The binder covers a helical surface of a family 2 glycosyl transferase from Alphaproteobacteria, where charged side chains surround a small nonpolar patch. It is a nanobody, numbered sequentially along its chain rather than by an antibody scheme. The structures and the effects of all replacements are inferred from computation, not measured.

Target sequence: MRQKISIDVTLVSGARPGLLKKTLDSFSEKLFRHFNIETLFVNIDPFEGGQAEVDECEAICRCFFPSIETRKPEWPNFTRAVKWLWQQPRAAWVFHLEDDWVLNRDVTYEEFTQSISRRVSQISLMTKEKNWGYRSPYHFEPNRLKLLGKDLGKGLNKKRPIFTTSPSFVKRDFVHRCAALMLDGLDPEKQLNALNPELNTFTAQYRNRFIGQRREYVAVDIGRKHRKDIGLTKRIVKGISVWAEER

Starting nanobody: QVQLVETGGGLVQAGGSLRLSCAASGNISSFELMGWYRQAPGKQRELVAAIFSRGIIVYADSVQGRFTISRDNAKNAVYLQMNSLTPEDTAVYFCNAKRKSPGNPHRLDDYWGQGTQVTVSS

Predicted complex (target, then binder):
């Protein structure tokens, strides 16, 4: 009998131990239990906490994963975190995660394998934010992107595949190459989808396929409520996500 | 249900030592992690030291070299030897234990003691 495909896990953490534990409890119960997991790679930025919270986050991760490799940078940088994480895995498939999500249902090994096909390099869990009423299982650009007040030009009005740092399975070789092409000064998702022409030429060859039916929110972002509860708001400045105290 | 009981807190002069003990009730042979946190007045609770079931130990930078955590698995107890104490170590010290839920091994249960006061005078 053939063994299940082993995966690695990549995790972005922002030094928020309570949120991290909620995320890992949910994913351990509803996803990780169905997979052979080799190694967790975790980048723990001192974003919402200092060294004590970073160390607590590492301790929490070690309770869920026997094999773990950790990066603890001195300063938070989301793009550098993603770049490091996407260059570490050794397994052919990786589950990429951030520390502010929960699952509404189990995600099975069979759903993962049934989603694999020739051009698919990412298999994303349906979310409220990534569910713009597409009629196919693939994530494509909506008709117009007017984020950041930028007109991307007439040649950029064509539909193209959309990729994400939201909870997803990713091919190692795909994300390794994405990381190599990513620019440190740009937000990872903004680059994947618009702001990095060399990267966008590369990703155009591939597809992001959803797990979940239309309007089925398989994964739920719990980070928005958390940030409101502690008075932080997100802004986009020159293609970069910036967090500031709410006034 | 697991209960954690801290002992060994008190008042000590700067440069002195204290040994904290945390005993757990019931059978806790499967704890993934046991450790100590502290909370000074007006501050957030912070990790001081943790010891994993597999023997890995983590210390906060501020206590490295001064504090030693140890565990007695037969007694389901964890100890914190605190040496070279300074006034900045003044806080309520809480024992913490984490284990996979007996009814659901994919969830991590979290148990806290009531805390013990450590006061370091100048």
């Amino acid at each position: 009998m053939r063994q299940k495909i082993s995966i690695d896990v990549t995790l972005v953490s922002g030094a928020r131990p309570g949120l991290l534990k909620k995320t890992l409890d949910s994913f351990s119960e509803k996803l990780f239990r169905h997979f052979n997991i080799e190694t967790l790679f975790v980048n723990i930025d001192p974003f919402e906490g200092g060294q004590a919270e970073v160390d607590e986050c590492e301790a929490i991760c070690r309770c869920f994963f026997p094999s773990i490799e950790t990066r603890k940078p001195e300063w938070p940088n989301f793009t550098r975190a993603v770049k490091w994480l996407w260059q570490q895995p050794r397994a052919a498939w990786v589950f990429h995660l951030e520390d502010d999500w929960v699952l509404n249902r189990d995600v099975t090994y069979e759903e993962f394998t049934q989603s694999i096909s020739r051009r698919v390099s990412q298999i994303s869990l349906m979310t409220k934010e990534k569910n713009w009423g597409y009629r196919s299982p693939y994530h494509f650009e909506p008709n117009r992107l007017k984020l950041l007040g930028k007109d991307l030009g007439k040649g950029l009005n064509k539909k193209r595949p959309i990729f994400t740092t939201s909870p997803s399975f990713v091919k190692r070789d795909f994300v390794h190459r994405c990381a190599a092409l990513m620019l440190d000064g740009l937000d990872p998702e903004k680059q994947l989808n618009a702001l990095n022409p060399e990267l966008n030429t590369f990703t155009a060859q591939y597809r992001n396929r959803f797990i979940g039916q239309r309007r089925e929110y398989v994964a739920v972002d719990i980070g928005r409520k958390h940030r409101k509860d502690i008075g932080l708001t997100k802004r986009i400045v020159k293609g970069i996500s910036v967090w500031a105290e709410e006034r | 249900q697991v209960q954690l009981v801290e002992t060994g807190g008190g008042l000590v002069q700067a440069g002195g030592s204290l040994r904290l003990s945390c005993a757990a009730s019931g059978n806790i042979s499967s704890f993934e992690l046991m450790g100590w946190y502290r909370q000074a007045p007006g501050k957030q609770r912070e990790l001081v030291a943790a010891i994993f079931s597999r023997g890995i130990i983590v210390y906060a930078d501020s206590v490295q070299g001064r504090f030693t955590i140890s565990r007695d698995n037969a007694k389901n107890a964890v100890y914190l030897q605190m040496n070279s104490l300074t006034p900045e170590d003044t806080a309520v010290y809480f024992c913490n234990a984490k284990r996979k839920s007996p009814g659901n091994p994919h969830r991590l249960d979290d148990y806290w003691g009531q805390g013990t006061q450590v006061t370091v005078s100048s």

The nanobody's CDR3 loop lies along the target's Lys21 to Arg33 and reaches Cys63 and Phe64. CDR1 also meets Cys63, CDR2 meets Ala59 and Arg62, and the framework touches Asp55 and Glu56. Each candidate is compared with the working design, the best so far.

## Lysine at 107

The binder's Arg107, in CDR3, rests against the target's Glu29. What does Arg107Lys do? It scores about level with the starting design, which stays in place. The lysine lies against the target's Asp25 instead, suggesting that either long, positive side chain suits this acidic area.

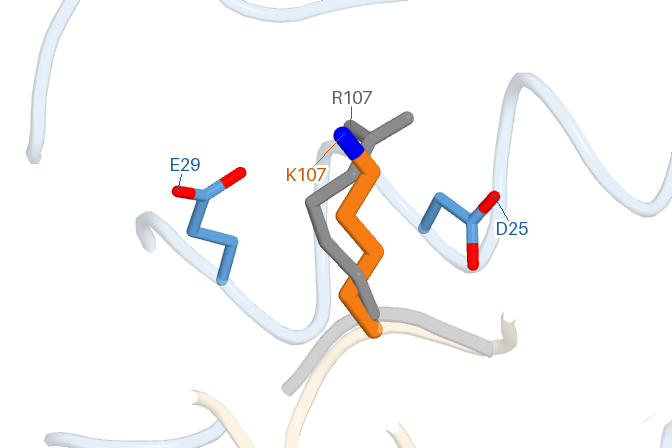
Arg107Lys beside the target's Asp25 and Glu29, with the old side chain gray, the new one orange and target residues blue. The close-ups each come from a single predicted structure, whose polar contacts are dashed; a bond that most other predictions lack is treated as absent in the text.

## Tyrosine at 106

The binder's His106 contacts the target's Ser28, Glu29 and Arg33, with a backbone hydrogen bond to Ser28. How does His106Tyr fare? It is predicted to bind more tightly and becomes the working design. Tyrosine keeps those contacts, while the binder's Arg107 gains a salt bridge to the target's Asp25. The larger ring may fill the site better.

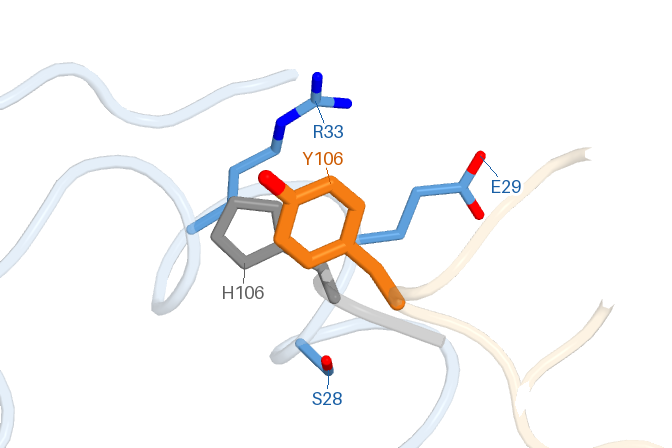
His106Tyr with the target's Ser28, Glu29 and Arg33.

## Threonine at 56

In CDR2, Ile56 only grazes the target's Arg62. Does Ile56Thr matter? The replacement is predicted to be tolerated, without gain, and is set aside. Threonine makes no lasting contact, and the binder's Arg107 loses its salt bridge, so neither interaction seems essential.

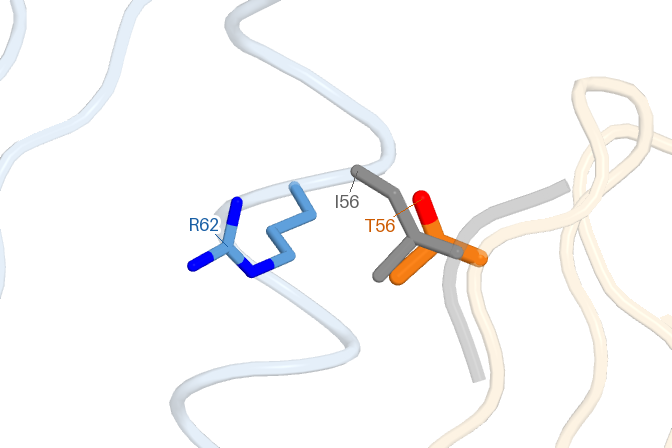
Ile56Thr near the target's Arg62.

## Phenylalanine at 108

The binder's Leu108 nestles against the target's Lys21, Cys63 and Phe64, and forms backbone hydrogen bonds to Lys21 and Asp25. What follows from Leu108Phe? The candidate scores far below the working design and cannot be placed reliably on the target. A rigid ring may not fit where the branched leucine does.

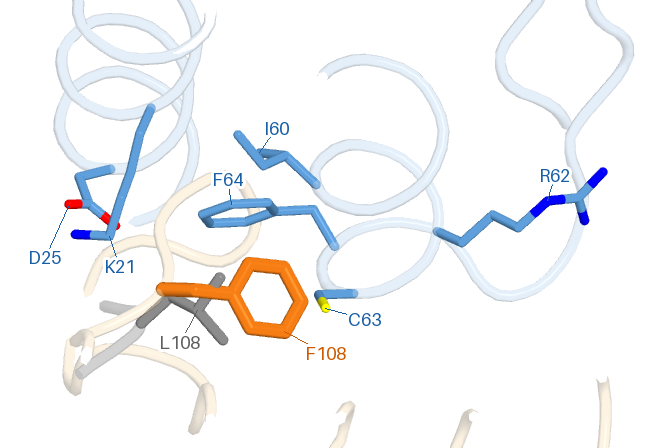
Leu108Phe laid onto the earlier pose, among the target's Lys21, Asp25, Cys63 and Phe64.

## Tryptophan at 54

Arg54, in CDR2, has no stable contact with the target. What about Arg54Trp? It is predicted to be severely damaging, and no dependable pose emerges. The old contacts do not explain this, though a bulky ring might crowd the target or alter the loop.

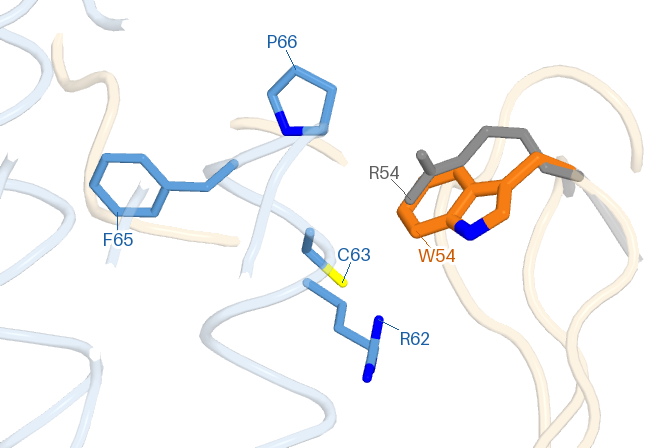
Arg54Trp laid onto the earlier pose, near the target's Arg62, Cys63, Phe65 and Pro66.

## Phenylalanine at 106

The binder's Tyr106 lies against the target's Ser28, Glu29 and Arg33. What happens when Tyr106Phe removes its hydroxyl? Predicted binding is essentially unchanged, and tyrosine stays. Phenylalanine keeps the same contacts, although the pose shifts and the binder's Arg107 loses its salt bridge and its contact with the target's Glu29. The ring apparently matters more than the hydroxyl.

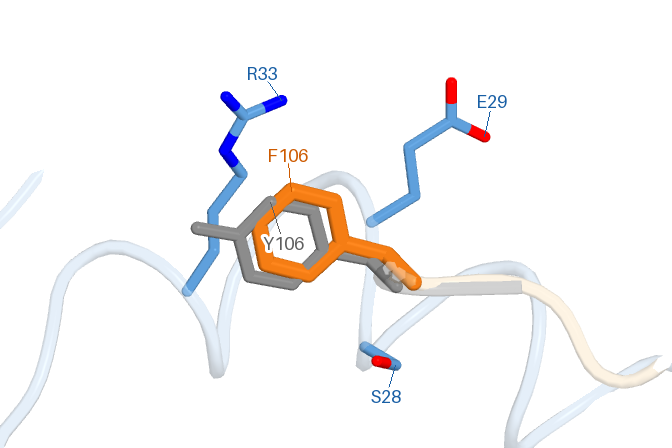
Tyr106Phe with the target's Ser28, Glu29 and Arg33.

## Histidine at 110

Asp110, in CDR3, just brushes the target's Lys21. How does Asp110His compare? It is predicted to bind much more weakly, with no trustworthy pose. So faint an original contact leaves the size of this loss unexplained.

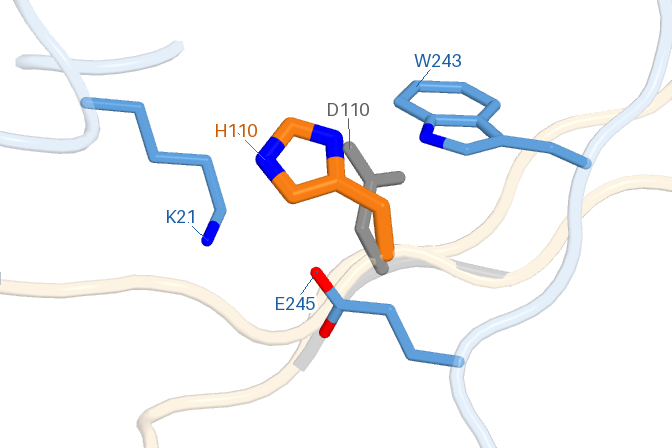
Asp110His laid onto the earlier pose, near the target's Lys21, Trp243 and Glu245.

## Phenylalanine at 54

The binder's Arg54 still holds nothing steadily on the target. Where does Arg54Phe land? Far below the working design, and without a reliable placement. Two aromatic residues have now fared alike here, suggesting that this part of CDR2 accommodates rings poorly.

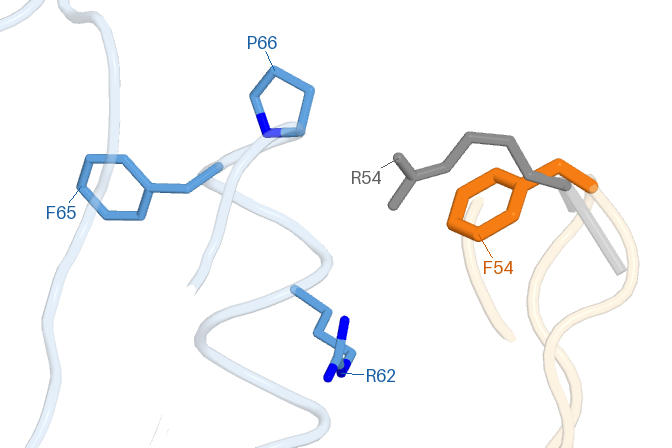
Arg54Phe laid onto the earlier pose, near the target's Arg62, Phe65 and Pro66.

## Positions 52, 104 and 108

The binder's Phe52 sits against the target's Ala59 and Arg62, its Asn104 hydrogen-bonds to the target's Glu29, and its Leu108 occupies the nonpolar patch. What do Phe52Leu, Asn104Asp and Leu108Phe do together? The candidate is predicted to bind far worse, and its position is uncertain. Aspartate might repel Glu29, but Leu108Phe alone causes a large drop, so the other two cannot be judged.

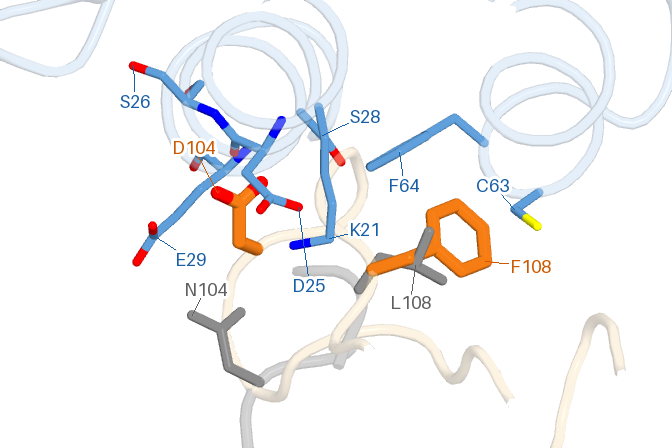
Leu108Phe and Asn104Asp laid onto the earlier pose, with the target's Lys21, Asp25, Glu29, Cys63 and Phe64.

## Aspartate at 33

Leu33, in CDR1, presses on the target's Cys63. What is the effect of Leu33Asp? The prediction is strongly damaging, with no convincing pose. Aspartate probably gives up nonpolar contact while placing a charge where water is scarce.

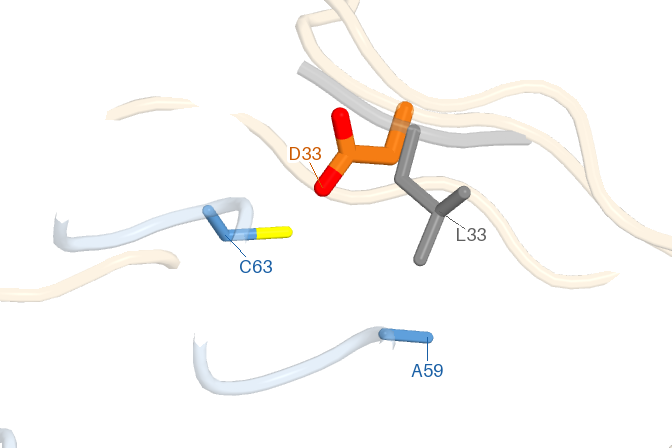
Leu33Asp laid onto the earlier pose, beside the target's Ala59 and Cys63.

## Leucine at 58

Val58, in CDR2, makes no consistent contact with the target. What does the extra carbon of Val58Leu bring? This candidate scores far above the working design and takes its place. Leucine reaches the target's Glu58, and the pose shifts, bringing the binder's Arg54 against the target's Pro66. The binder's Arg107 and Leu108 stop packing against the target's Glu29 and Lys21, respectively. Longer reach plausibly seats CDR2 better, since even glutamate offers nonpolar carbons to lean on.

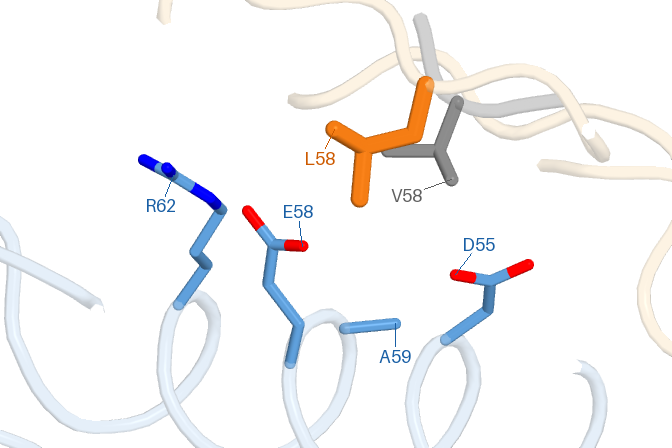
Val58Leu with the target's Asp55, Glu58, Ala59 and Arg62.

## Aspartate at 52

Phe52, in CDR2, covers the target's Ala59 and Arg62. What comes of Phe52Asp? Much weaker binding is predicted. The nanobody adopts a different pose, in which aspartate scarcely reaches Ala59. Although it could in principle pair with Arg62, it seems a poor substitute for the ring's broad surface.

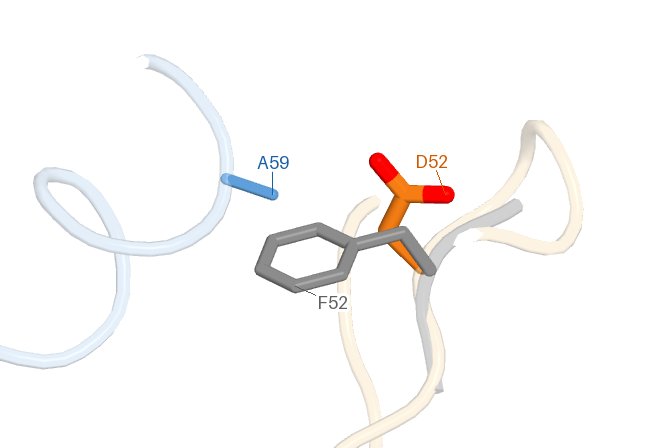
Phe52Asp near the target's Ala59, with the old binder laid onto the new pose.

## Tyrosine at 109

Asp109, in CDR3, has no regular partner on the target. Does Asp109Tyr make a difference? It is predicted to be advantageous and joins the working design. Tyrosine finds no steady partner either, though the binder's Phe52 now also touches the target's Cys63. Direct contacts do not explain the gain, which might come from loop shape or from less negative charge near an acidic surface.

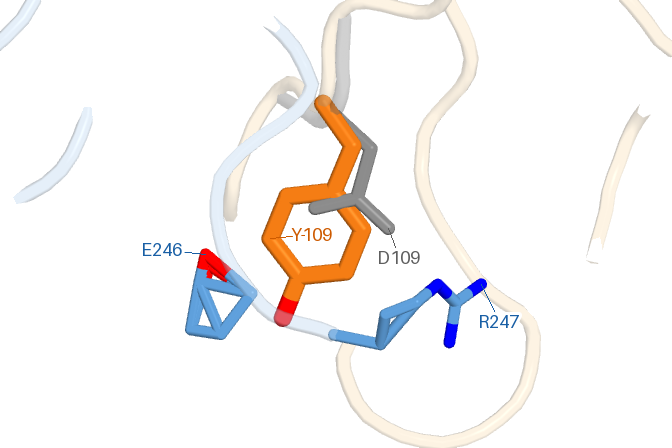
Asp109Tyr near the target's Glu246 and Arg247, with the old binder laid onto the new pose.

## Positions 52, 106 and 108

On the target, Ala59, Arg62 and Cys63 support the binder's Phe52; Ser28, Glu29 and Arg33 its Tyr106; and Cys63 and Phe64 its Leu108. How do Phe52Met, Tyr106Arg and Leu108Phe fare in combination? They score far below the working design, yielding no credible pose. Three well-packed side chains change at once, and Leu108Phe could account for the loss by itself.

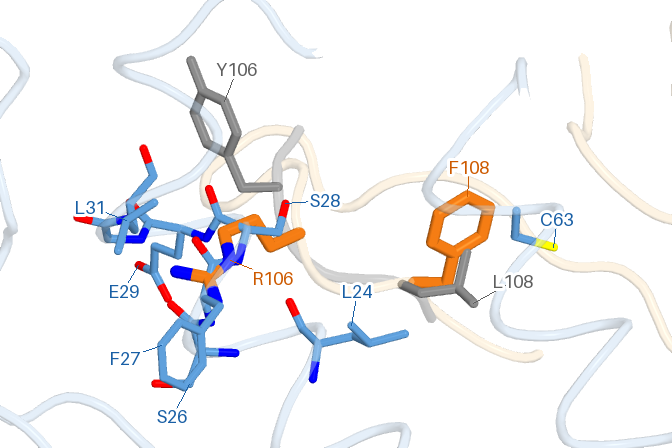
Tyr106Arg and Leu108Phe laid onto the earlier pose, with the target's Leu24, Ser28, Glu29 and Cys63.

## Leucine at 56

The binder's Ile56 remains at the fringe of the target's Arg62. What changes with Ile56Leu? The candidate scores about the same, so isoleucine is retained. Leucine does pack against Arg62, showing that an added contact need not improve a prediction.

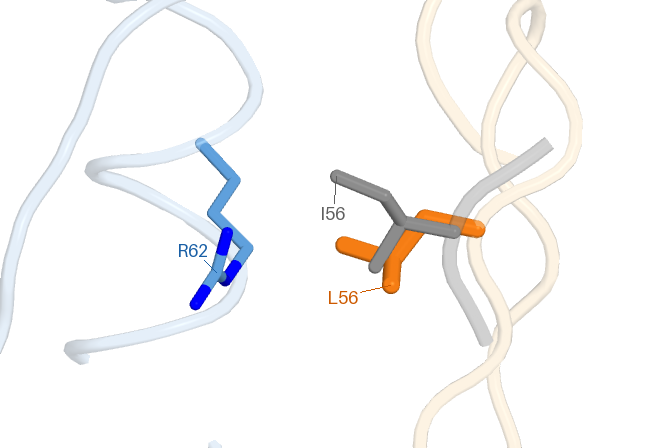
Ile56Leu beside the target's Arg62.

## Positions 98, 106 and 110

Within CDR3, Lys98 touches the target's Cys63, Tyr106 lies along its Ser28, Glu29 and Arg33, and Asp110 skims its Lys21. What results from Lys98Asn, Tyr106Arg and Asp110Asn? The trio is predicted to bind much worse, and no pose is secure. Losing the ring at 106 is a plausible contributor, but none of these replacements is tested alone.

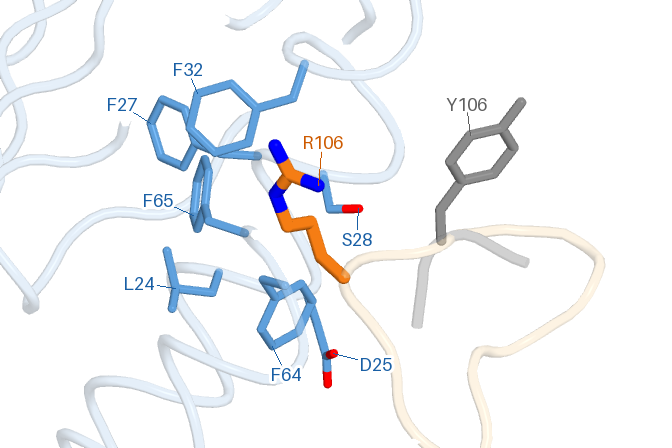
Tyr106Arg laid onto the earlier pose, near the target's Leu24, Asp25, Ser28 and Phe64.

## Positions 54, 56 and 110

The binder's Arg54 now rests on the target's Pro66 and hydrogen-bonds to its backbone, while the binder's Ile56 and Asp110 lightly touch the target's Arg62 and Lys21, respectively. What do Arg54Ser, Ile56Thr and Asp110Phe give? Together they are predicted to bind better, and all three are kept. Serine has no steady contact and threonine only grazes Arg62, but phenylalanine settles against the target's Lys21 and Ile60. The binder's Gln44 also gains a hydrogen bond to the target's Glu53. New nonpolar packing, which the more polar histidine may supply poorly, is a possible reason, though no single replacement can take the credit.

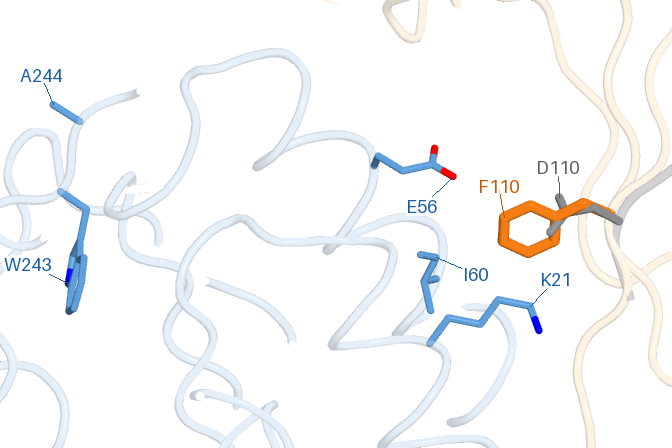
Asp110Phe with the target's Lys21, Glu56, Ile60 and Trp243.

## What this surface asks of a binder

The best design carries Arg54Ser, Ile56Thr, Val58Leu, His106Tyr, Asp109Tyr and Asp110Phe. It scores far above the start, and its interface is predicted with confidence.

Final nanobody: QVQLVETGGGLVQAGGSLRLSCAASGNISSFELMGWYRQAPGKQRELVAAIFSSGTILYADSVQGRFTISRDNAKNAVYLQMNSLTPEDTAVYFCNAKRKSPGNPYRLYFYWGQGTQVTVSS

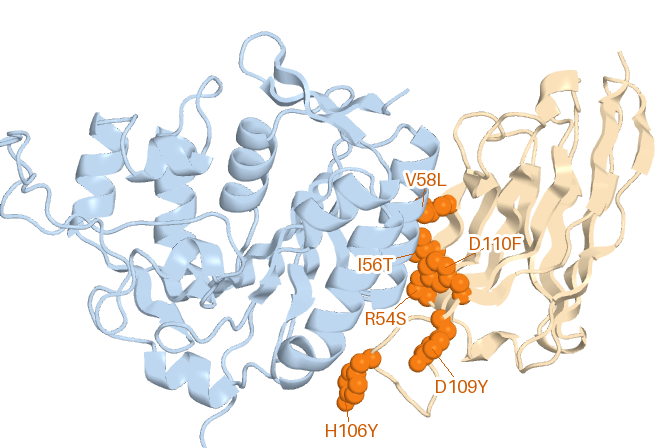
The whole complex, with the target pale blue, the binder pale orange and side chains that differ from the start as orange spheres.

The predictions favor nonpolar packing around the target's Cys63, supplied by the binder's Leu33, Phe52 and Leu108. They also favor leucine at binder position 58 and tyrosine or phenylalanine at 106. Tyrosine at 109 appears to help indirectly, while phenylalanine at 110 is supported only in combination. The binder's Tyr37 and Lys98 provide modelled polar partners for the target's Glu56.

Binder position 56 accepts isoleucine, leucine or threonine, and 107 takes arginine or lysine. The predictions argue against aspartate at 33 or 52, phenylalanine at 108, tryptophan or phenylalanine at 54, and histidine at 110. Charged as this surface is, they mostly favor nonpolar and aromatic side chains sized to each site.